Interviewer: A histidine marks this site, the one that the bacterial phosphohistidine phosphatase SixA normally uses for catalysis. SixA is our target, with this sequence: MRVYLVQHGEAHPEEVSPERELTPRGRGDVEQAAALLERCGVRVTKVYHSGKTRARQTAEFLARRLAPGIAPEALSGINPNDAVGPFAERMRGWSEDALVAGHMPFVGRLAALLVTGRETPPAVAFRPGSVACLERDAEGRWVVAWMLRPELLST

The starting minibinder is: MTEEERRELIEEFQRELARYFPGVPVPNLEAMSDEELLVYLLNMVDDDGPLGRRAQEAYRELRR

The two are predicted to dock like this:
């Protein structure tokens, strides 16, 4: 089973966008990641986000290619500084491949907790628009399969 | 933004990382322009927390 942890794309400051929508760069990064992952055959049946506009927009761009026909769902408990343990415990019951669009530091601490059993030090280094693929085996052990950072997609 | 304000933001961000996620790799913050730094911070922290609010205010002042 695979879970894709995503840090939302770069978002505007409130002064530029009161809802903090994705910047053109942030949107472009997410769209490029979605296109690559689609070509690689990545598909999910669950798409989640924090409810913040920047996370929702990121989830929507990814879902268009990776989960056609699936509406992204807002979840509570995945805001930037929320405790990661409760969410990691909820994930133990997951049986479908899923994508979660969230925030630093939450996604970084969550990845470390799942893979190493500790929230620090980091297991992967997130930046806006990054996608980390985590795999869980039959014994419930997590590993990082890969991480995609936007600079790998620049042309 | 003043050099003092800039230094304080960088120091507070580093303290927040040390508290919640020590060892997170960061780019060379000292080499960023003021605008680049503020946009980076706002995409790496809770924007409703104290540091996020300070960064938003600093950005507003920069844009005047």
């Amino acid at each position: 089973m695979r879970v894709y942890l995503v840090q939302h794309g770069e978002a505007h400051p409130e002064e530029v966008s009161p809802e903090r929508e994705l910047t053109p760069r942030g949107r472009g990064d997410v769209e490029q990641a979605a296109a690559l992952l689609e070509r690689c055959g990545v598909r999910v049946t669950k798409v989640y986000h924090s409810g913040k506009t920047r996370a929702r927009q990121t989830a929507e761009f990814l879902a268009r290619r990776l989960a056609p026909g699936i509406a992204p769902e807002a979840l509570s408990g995945i805001n930037p500084n929320d405790a990661v343990g409760p969410f990691a415990e909820r994930m133990r019951g997951w049986s479908e491949d899923a994508l979660v669009a969230g925030h630093m530091p939450f996604v970084g601490r969550l990845a470390a907790l799942l893979v190493t059993g500790r929230e620090t030090p980091p297991a992967v280094a997130f930046r806006p628009g990054s996608v980390a693929c985590l795999e869980r085996d039959a014994e419930g052990r997590w590993v990082v399969a890969w991480m995609l950072r936007p600079e790998l997609l620049s042309t | 933004m003043t050099e003092e304000e800039r230094r304080e933001l960088i120091e507070e961000f580093q303290r927040e990382l040390a508290r919640y996620f020590p060892g997170v790799p960061v780019p060379n913050l000292e080499a960023m322009s003021d605008e680049e730094l503020l946009v980076y911070l706002l995409n790496m922290v809770d924007d409703d927390g104290p540091l996020g609010r300070r960064a938003q205010e600093a950005y507003r002042e920069l844009r005047r």

How do they meet?

Designer: The binder's second helix and the following loop lie by target H8, P13 and R20. Its third helix runs along target E14, E15 and V16, and the loop after its first helix covers target M104 and P122. Every structure and outcome here is a model's prediction, untested by experiment.

Interviewer: Say we engineer F21Y and R60V into the binder. Gain, loss, or no real change in binding?

Designer: A predicted loss. In the binder's loop, Y21 adds a hydrogen bond to the backbone of target G108 but gives up packing against P105 and R109. In the third helix, V60 still touches target E15 but cannot form arginine's salt bridge. Either replacement could be responsible.

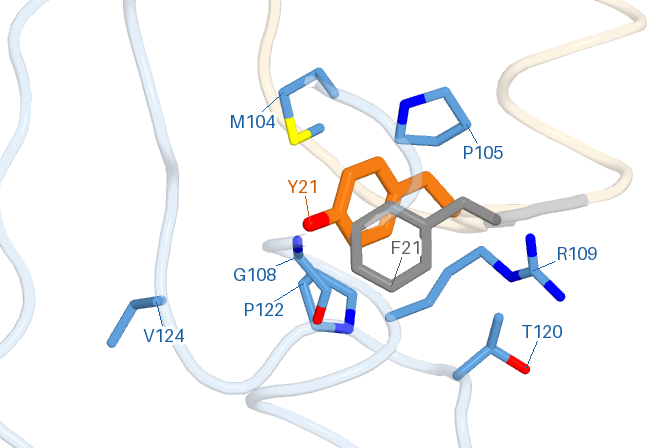
F21Y beside target M104, G108 and P122, with the old side chain gray, the new one orange and target residues blue. Only one of the repeated predictions is pictured each time, with dashes for its possible hydrogen bonds; the text counts only contacts that most of the models share.

Interviewer: Give me a call on G23M with R53K: keep, cut, or indifferent?

Designer: Cut; predicted binding worsens. Loop residue G23 grazes target P122, whereas methionine finds no lasting partner. In the third helix, K53 loses arginine's salt bridge to target E14, perhaps through shorter reach, and binder Q56 loses its hydrogen bond to that glutamate's backbone.

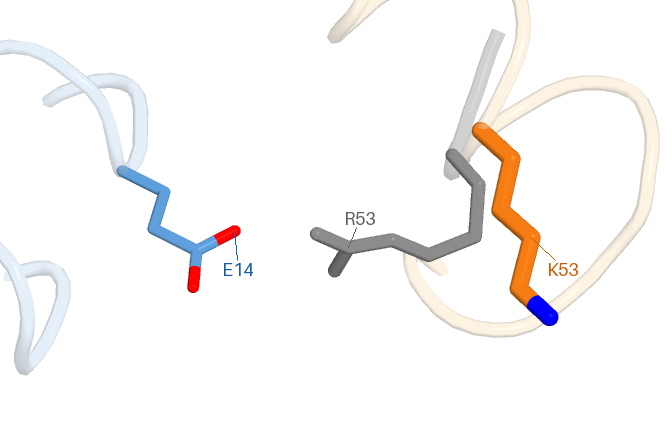
R53K beside target E14.

Interviewer: Would G23A with L42M tighten or loosen the grip on the target?

Designer: Loosen it, the model says. A23 loses the light touch on target P122. In the second helix, M42 still rests against target P13, but its backbone hydrogen bond to target R20 is gone. I can't separate the two effects.

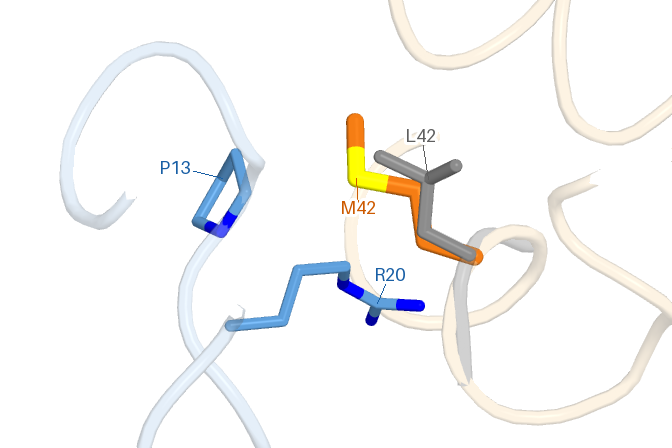
L42M beside target P13 and R20.

Interviewer: I'd welcome your opinion on whether L42R with D48A pushes affinity up or down.

Designer: Far down, by prediction. This mutant has no reliable placement, so its contacts can't be read. Removing binder D48 should relieve repulsion from target E14, but R42 puts a positive charge where leucine meets target P13 and R20. That mismatch is only a possible cause.

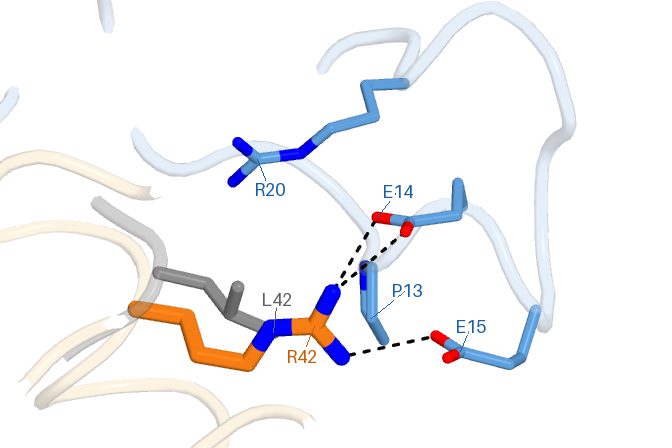
L42R with target P13, E14, E15 and R20.

Interviewer: Does the mutant with F21L and Y40F represent an improvement in binding?

Designer: Yes, a predicted improvement. L21 keeps target M104 and R109 while letting go of P105, G108 and P122. In the second helix, F40 just brushes target R127, where tyrosine has no stable contact. The contacts don't readily explain the gain, but both replacements enter the current lead.

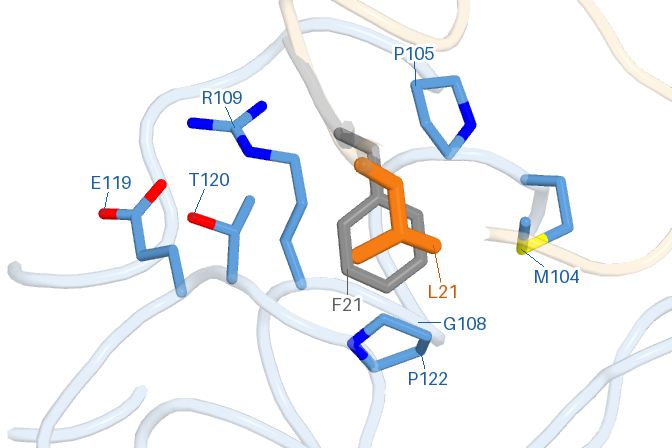
F21L among target M104, P105, G108, R109 and P122.

Interviewer: In the computational model, do V24A and N43S tighten or loosen the complex?

Designer: They loosen it. In the loop, A24 loses target P122, and neighbouring P25 leaves target A125. In the second helix, S43 keeps target Q7 and P128 but loses the packing against E10 and the hydrogen bond to A11's backbone. Both side chains may simply be too short.

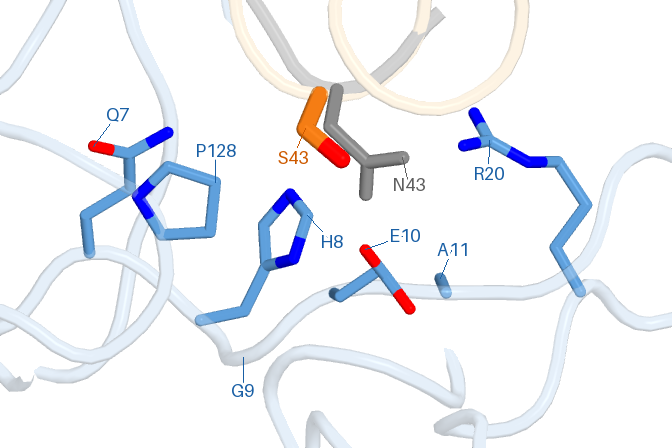
N43S among target Q7, H8, E10, A11 and P128.

Interviewer: Say we introduce N28D and Q56A. Gain, loss, or no real change?

Designer: A loss in computed binding. Loop position 28 has no lasting target contact either way. Binder Q56 lies against target E14 and hydrogen-bonds to its backbone, and alanine does neither. That makes Q56A the likelier cause, though it isn't isolated.

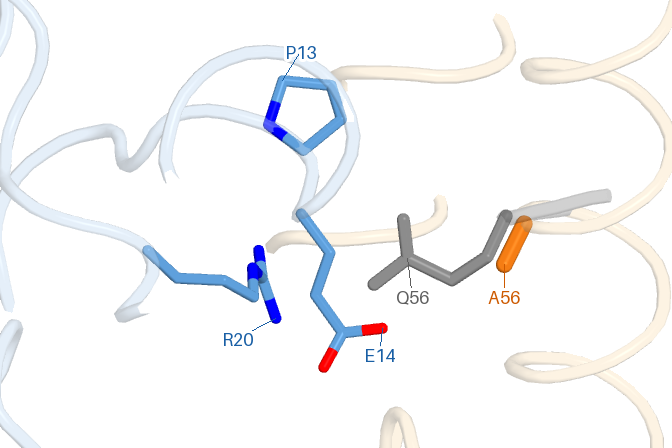
Q56A near target P13, E14 and R20.

Interviewer: Your call on D46M with Q56K: keep, cut, or indifferent?

Designer: Cut; predicted binding worsens sharply. In the current lead, loop residue D46 sits against target P80 and hydrogen-bonds to N81, while binder Q56 holds target E14. Disturbing both polar contacts may be too much, but the mutant's position is too uncertain to say what replaces them.

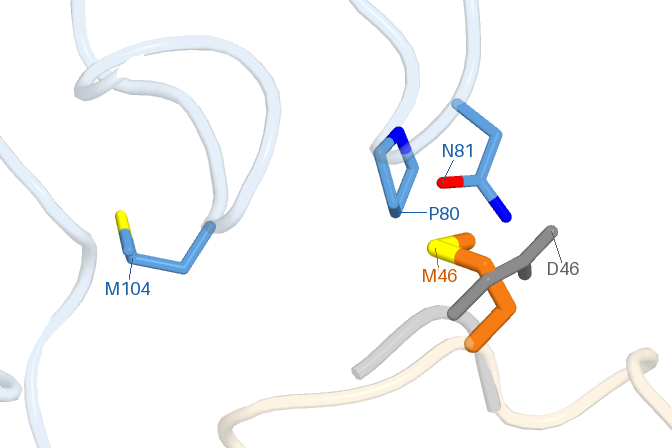
D46M, with the mutant laid onto the earlier design's pose, near target P80, N81 and M104.

Interviewer: Would G23V with L42D tighten or loosen the grip?

Designer: Loosen it greatly, in the model. D42 gains a salt bridge to target R20 but stops covering P13. V23 makes no stable contact, and binder L21, P22 and V24 lose target R109, T120 and P122 respectively. New packing elsewhere, against target R127 and E15, doesn't compensate. The loop may need glycine's backbone freedom, although position 23 never changes alone.

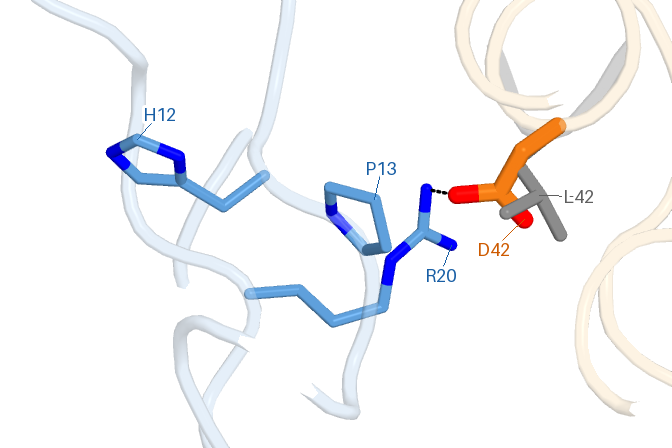
L42D beside target H12, P13 and R20.

Interviewer: In your opinion, do V24F and V26L push affinity up or down?

Designer: Up, by prediction, and both join the current lead. Where V24 reaches only target P122, F24 spreads across M104, P122, A125 and F126, a nonpolar patch well suited to an aromatic ring. Binder position 26 only skims target R127 before and after. The contacts point to F24, without excluding help from L26.

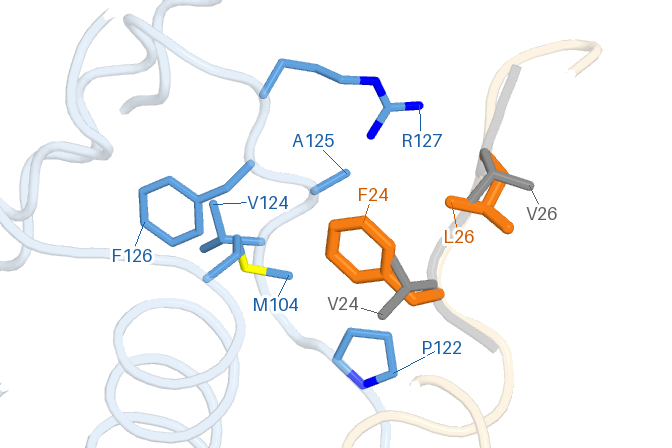
V24F and V26L with target M104, P122, A125, F126 and R127.

Interviewer: Is the mutant with R19E and F24R an improvement?

Designer: No, a predicted regression. R24 loses the whole patch that phenylalanine covers, plausibly because a charged group suits it poorly, and binder L21, P22 and P25 lose packing too. In the first helix, E19 gains a backbone hydrogen bond to target T120, and some new packing appears nearby, apparently too little to compensate.

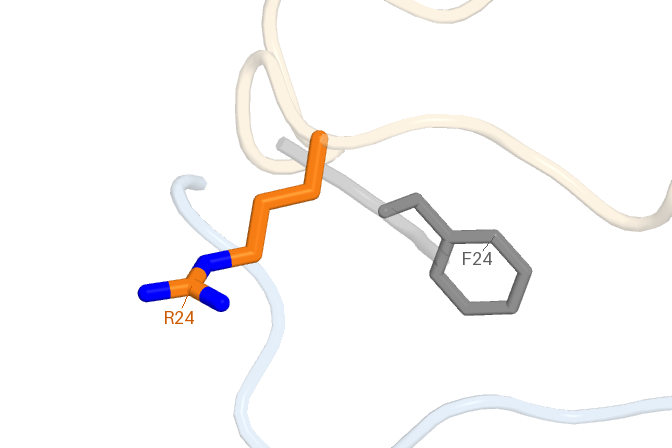
F24R, with the old binder laid onto the new pose and no target residue close enough to draw.

Interviewer: In the model, do D47E and Y59W tighten or loosen the complex?

Designer: They loosen it. Loop residue E47 keeps the salt bridges to target R20 and R54 and adds K52, but no longer packs against R20. In the third helix, W59 meets target P13, E15 and V16 just as tyrosine does. The larger side chains may fit less well, though the contacts give no clear answer.

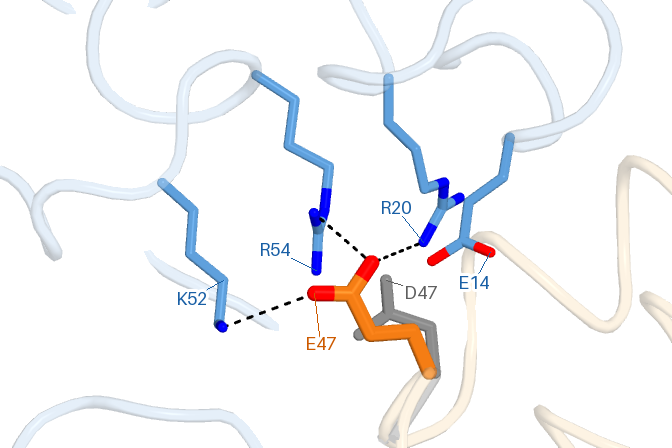
D47E among target E14, R20, K52 and R54.

Interviewer: Say we build in Q56K and Y59T. Gain, loss, or no real change?

Designer: A predicted loss. K56 trades the hydrogen bond to target E14's backbone for a salt bridge with its side chain, and the smaller T59 no longer reaches target V16. An exposed charge pair competes with water, so it may not repay those losses.

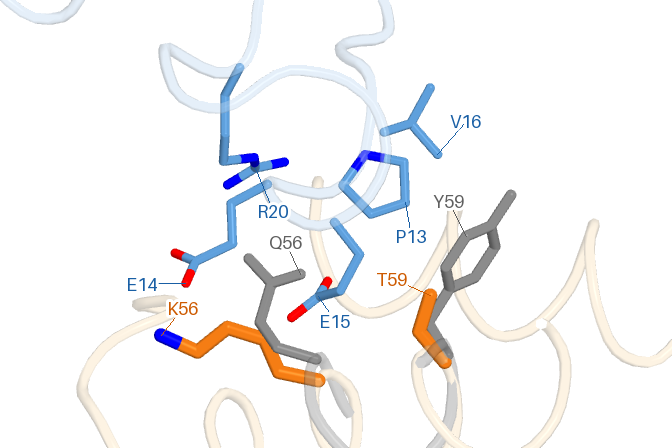
Y59T and Q56K along target P13, E14, E15 and V16.

Interviewer: Give me a call on Y20A with E61R: keep, cut, or indifferent?

Designer: Keep; predicted binding improves, so the current lead takes both. In the first helix, A20 still touches target P105 and swaps tyrosine's packing against R109 for a backbone hydrogen bond. Binder L21 also gains target P105. Position 61, in the third helix, has no stable target contact either way. The loop may settle better, but the cause is uncertain.

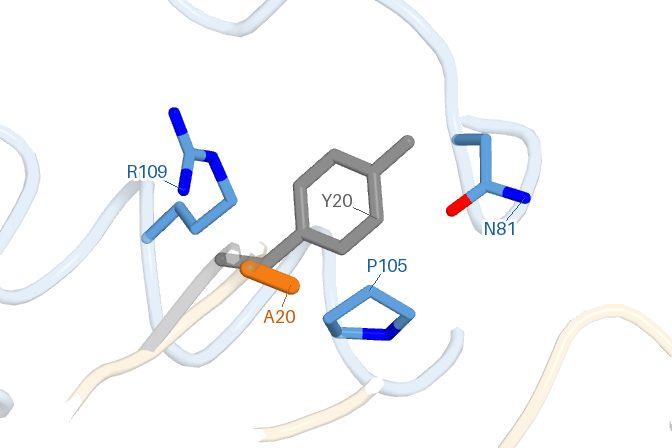
Y20A near target N81, P105 and R109.

Interviewer: Would T2S with L41I tighten or loosen the grip?

Designer: Tighten it, the model predicts, and both are carried forward. Neither position 2, near the binder's beginning, nor 41, in its second helix, holds the target before or after. Binder L21 even loses target P105. The contacts don't explain this gain.

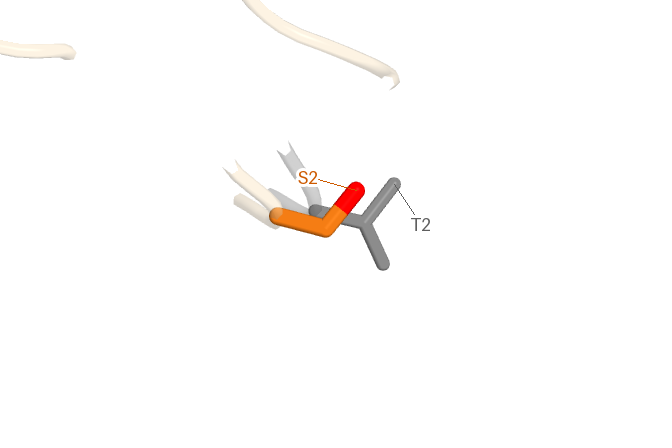
T2S, with no target residue close enough to draw.

Interviewer: What's your view on F24G with F40Y: affinity up or down?

Designer: Down steeply, as computed. G24 keeps only a faint touch on target P122, abandoning M104, A125 and F126. Y40 stays against target R127 and adds a hydrogen bond to it. Losing the ring at binder position 24 is the likelier cause, consistent with the alanine and arginine mutants there.

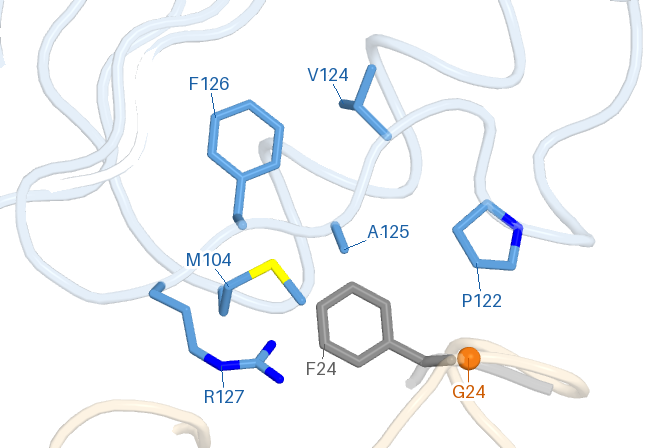
F24G beside target M104, P122, A125 and F126.

Interviewer: Does the mutant with A20Q and R60H improve binding?

Designer: No; predicted binding is about the same. Q20 keeps target P105, hydrogen-bonds to N81 and makes a backbone bond to R109, which the current lead now lacks. H60 stays against target E15 and adds a hydrogen bond. These bonds may merely replace ones to water, and neither replacement is kept.

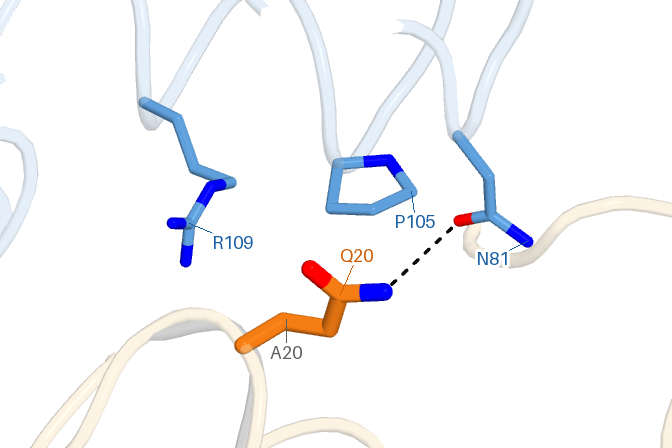
A20Q near target N81, P105 and R109.

Interviewer: In the model, do L17M and L42A tighten or loosen the complex?

Designer: Neither; modelled binding is essentially unchanged, and the current lead stands. Position 17, in the first helix, grazes target M104 either way. A42 loses target P13 but keeps the backbone hydrogen bond to R20. So leucine's packing seems dispensable here, and its loss alone is unlikely to explain the aspartate mutant.

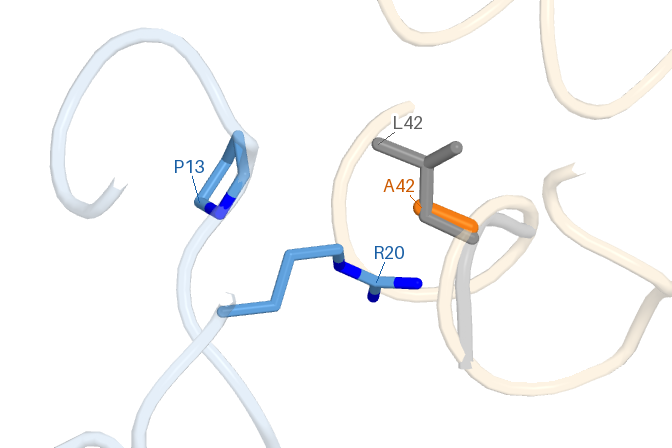
L42A beside target P13 and R20.

Interviewer: Say we engineer in L21F and L42F. Gain, loss, or no real change?

Designer: A large predicted loss. F21 adds target P105 and T120, and F42 keeps leucine's contacts. Yet binder A20, F24 and V39 lose target P105, F126 and P13 respectively. I infer that one or both rings displace their neighbours, so a residue can touch more while the whole binder fits worse.

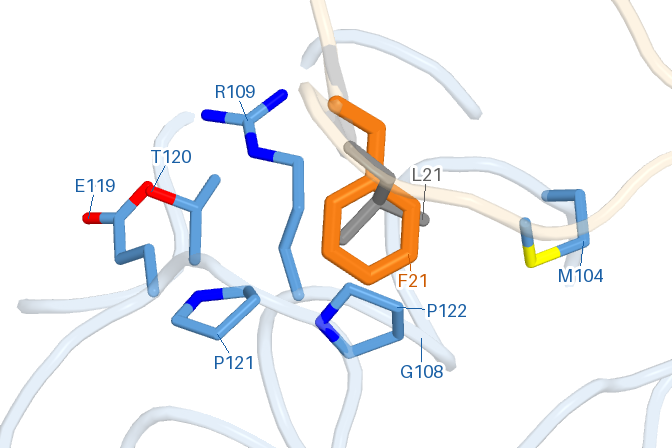
L21F among target M104, G108, R109, T120 and P122.

Interviewer: Which design comes out best overall?

Designer: The one carrying T2S, Y20A, F21L, V24F, V26L, Y40F, L41I and E61R. It is predicted to bind far better than the start, with a confidently modelled interface. Its sequence is: MSEEERRELIEEFQRELARALPGFPLPNLEAMSDEELLVFILNMVDDDGPLGRRAQEAYRRLRR

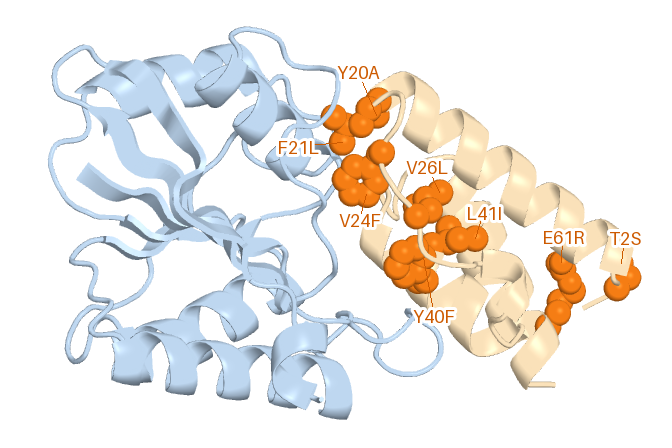
The whole final complex, with the target pale blue, the binder pale orange and side chains that differ from the start as orange spheres.

Interviewer: What does this target want from a binder?

Designer: The replacements all come in pairs, so single-position preferences are inferences. The predictions favor a hydrophobic binder loop over target M104 and P122, with leucine at 21, glycine at 23 and phenylalanine at 24 reaching target A125 and F126. At binder position 42, they favor leucine and tolerate alanine, both keeping the backbone bond to target R20.

They also favor retaining the binder's polar contacts: N43 at target Q7 and A11, D46 at target N81, D47 between target R20 and R54, and Q56 on the backbone of target E14. Binder Y59 supplies a ring across target P13, E15 and V16.

On the binder, they disfavor aromatic rings at 21, small or charged residues at 24, and charge, methionine or a ring at 42. They also argue against trading an existing fit for an extra salt bridge, since every mutant that gains one is predicted to bind worse.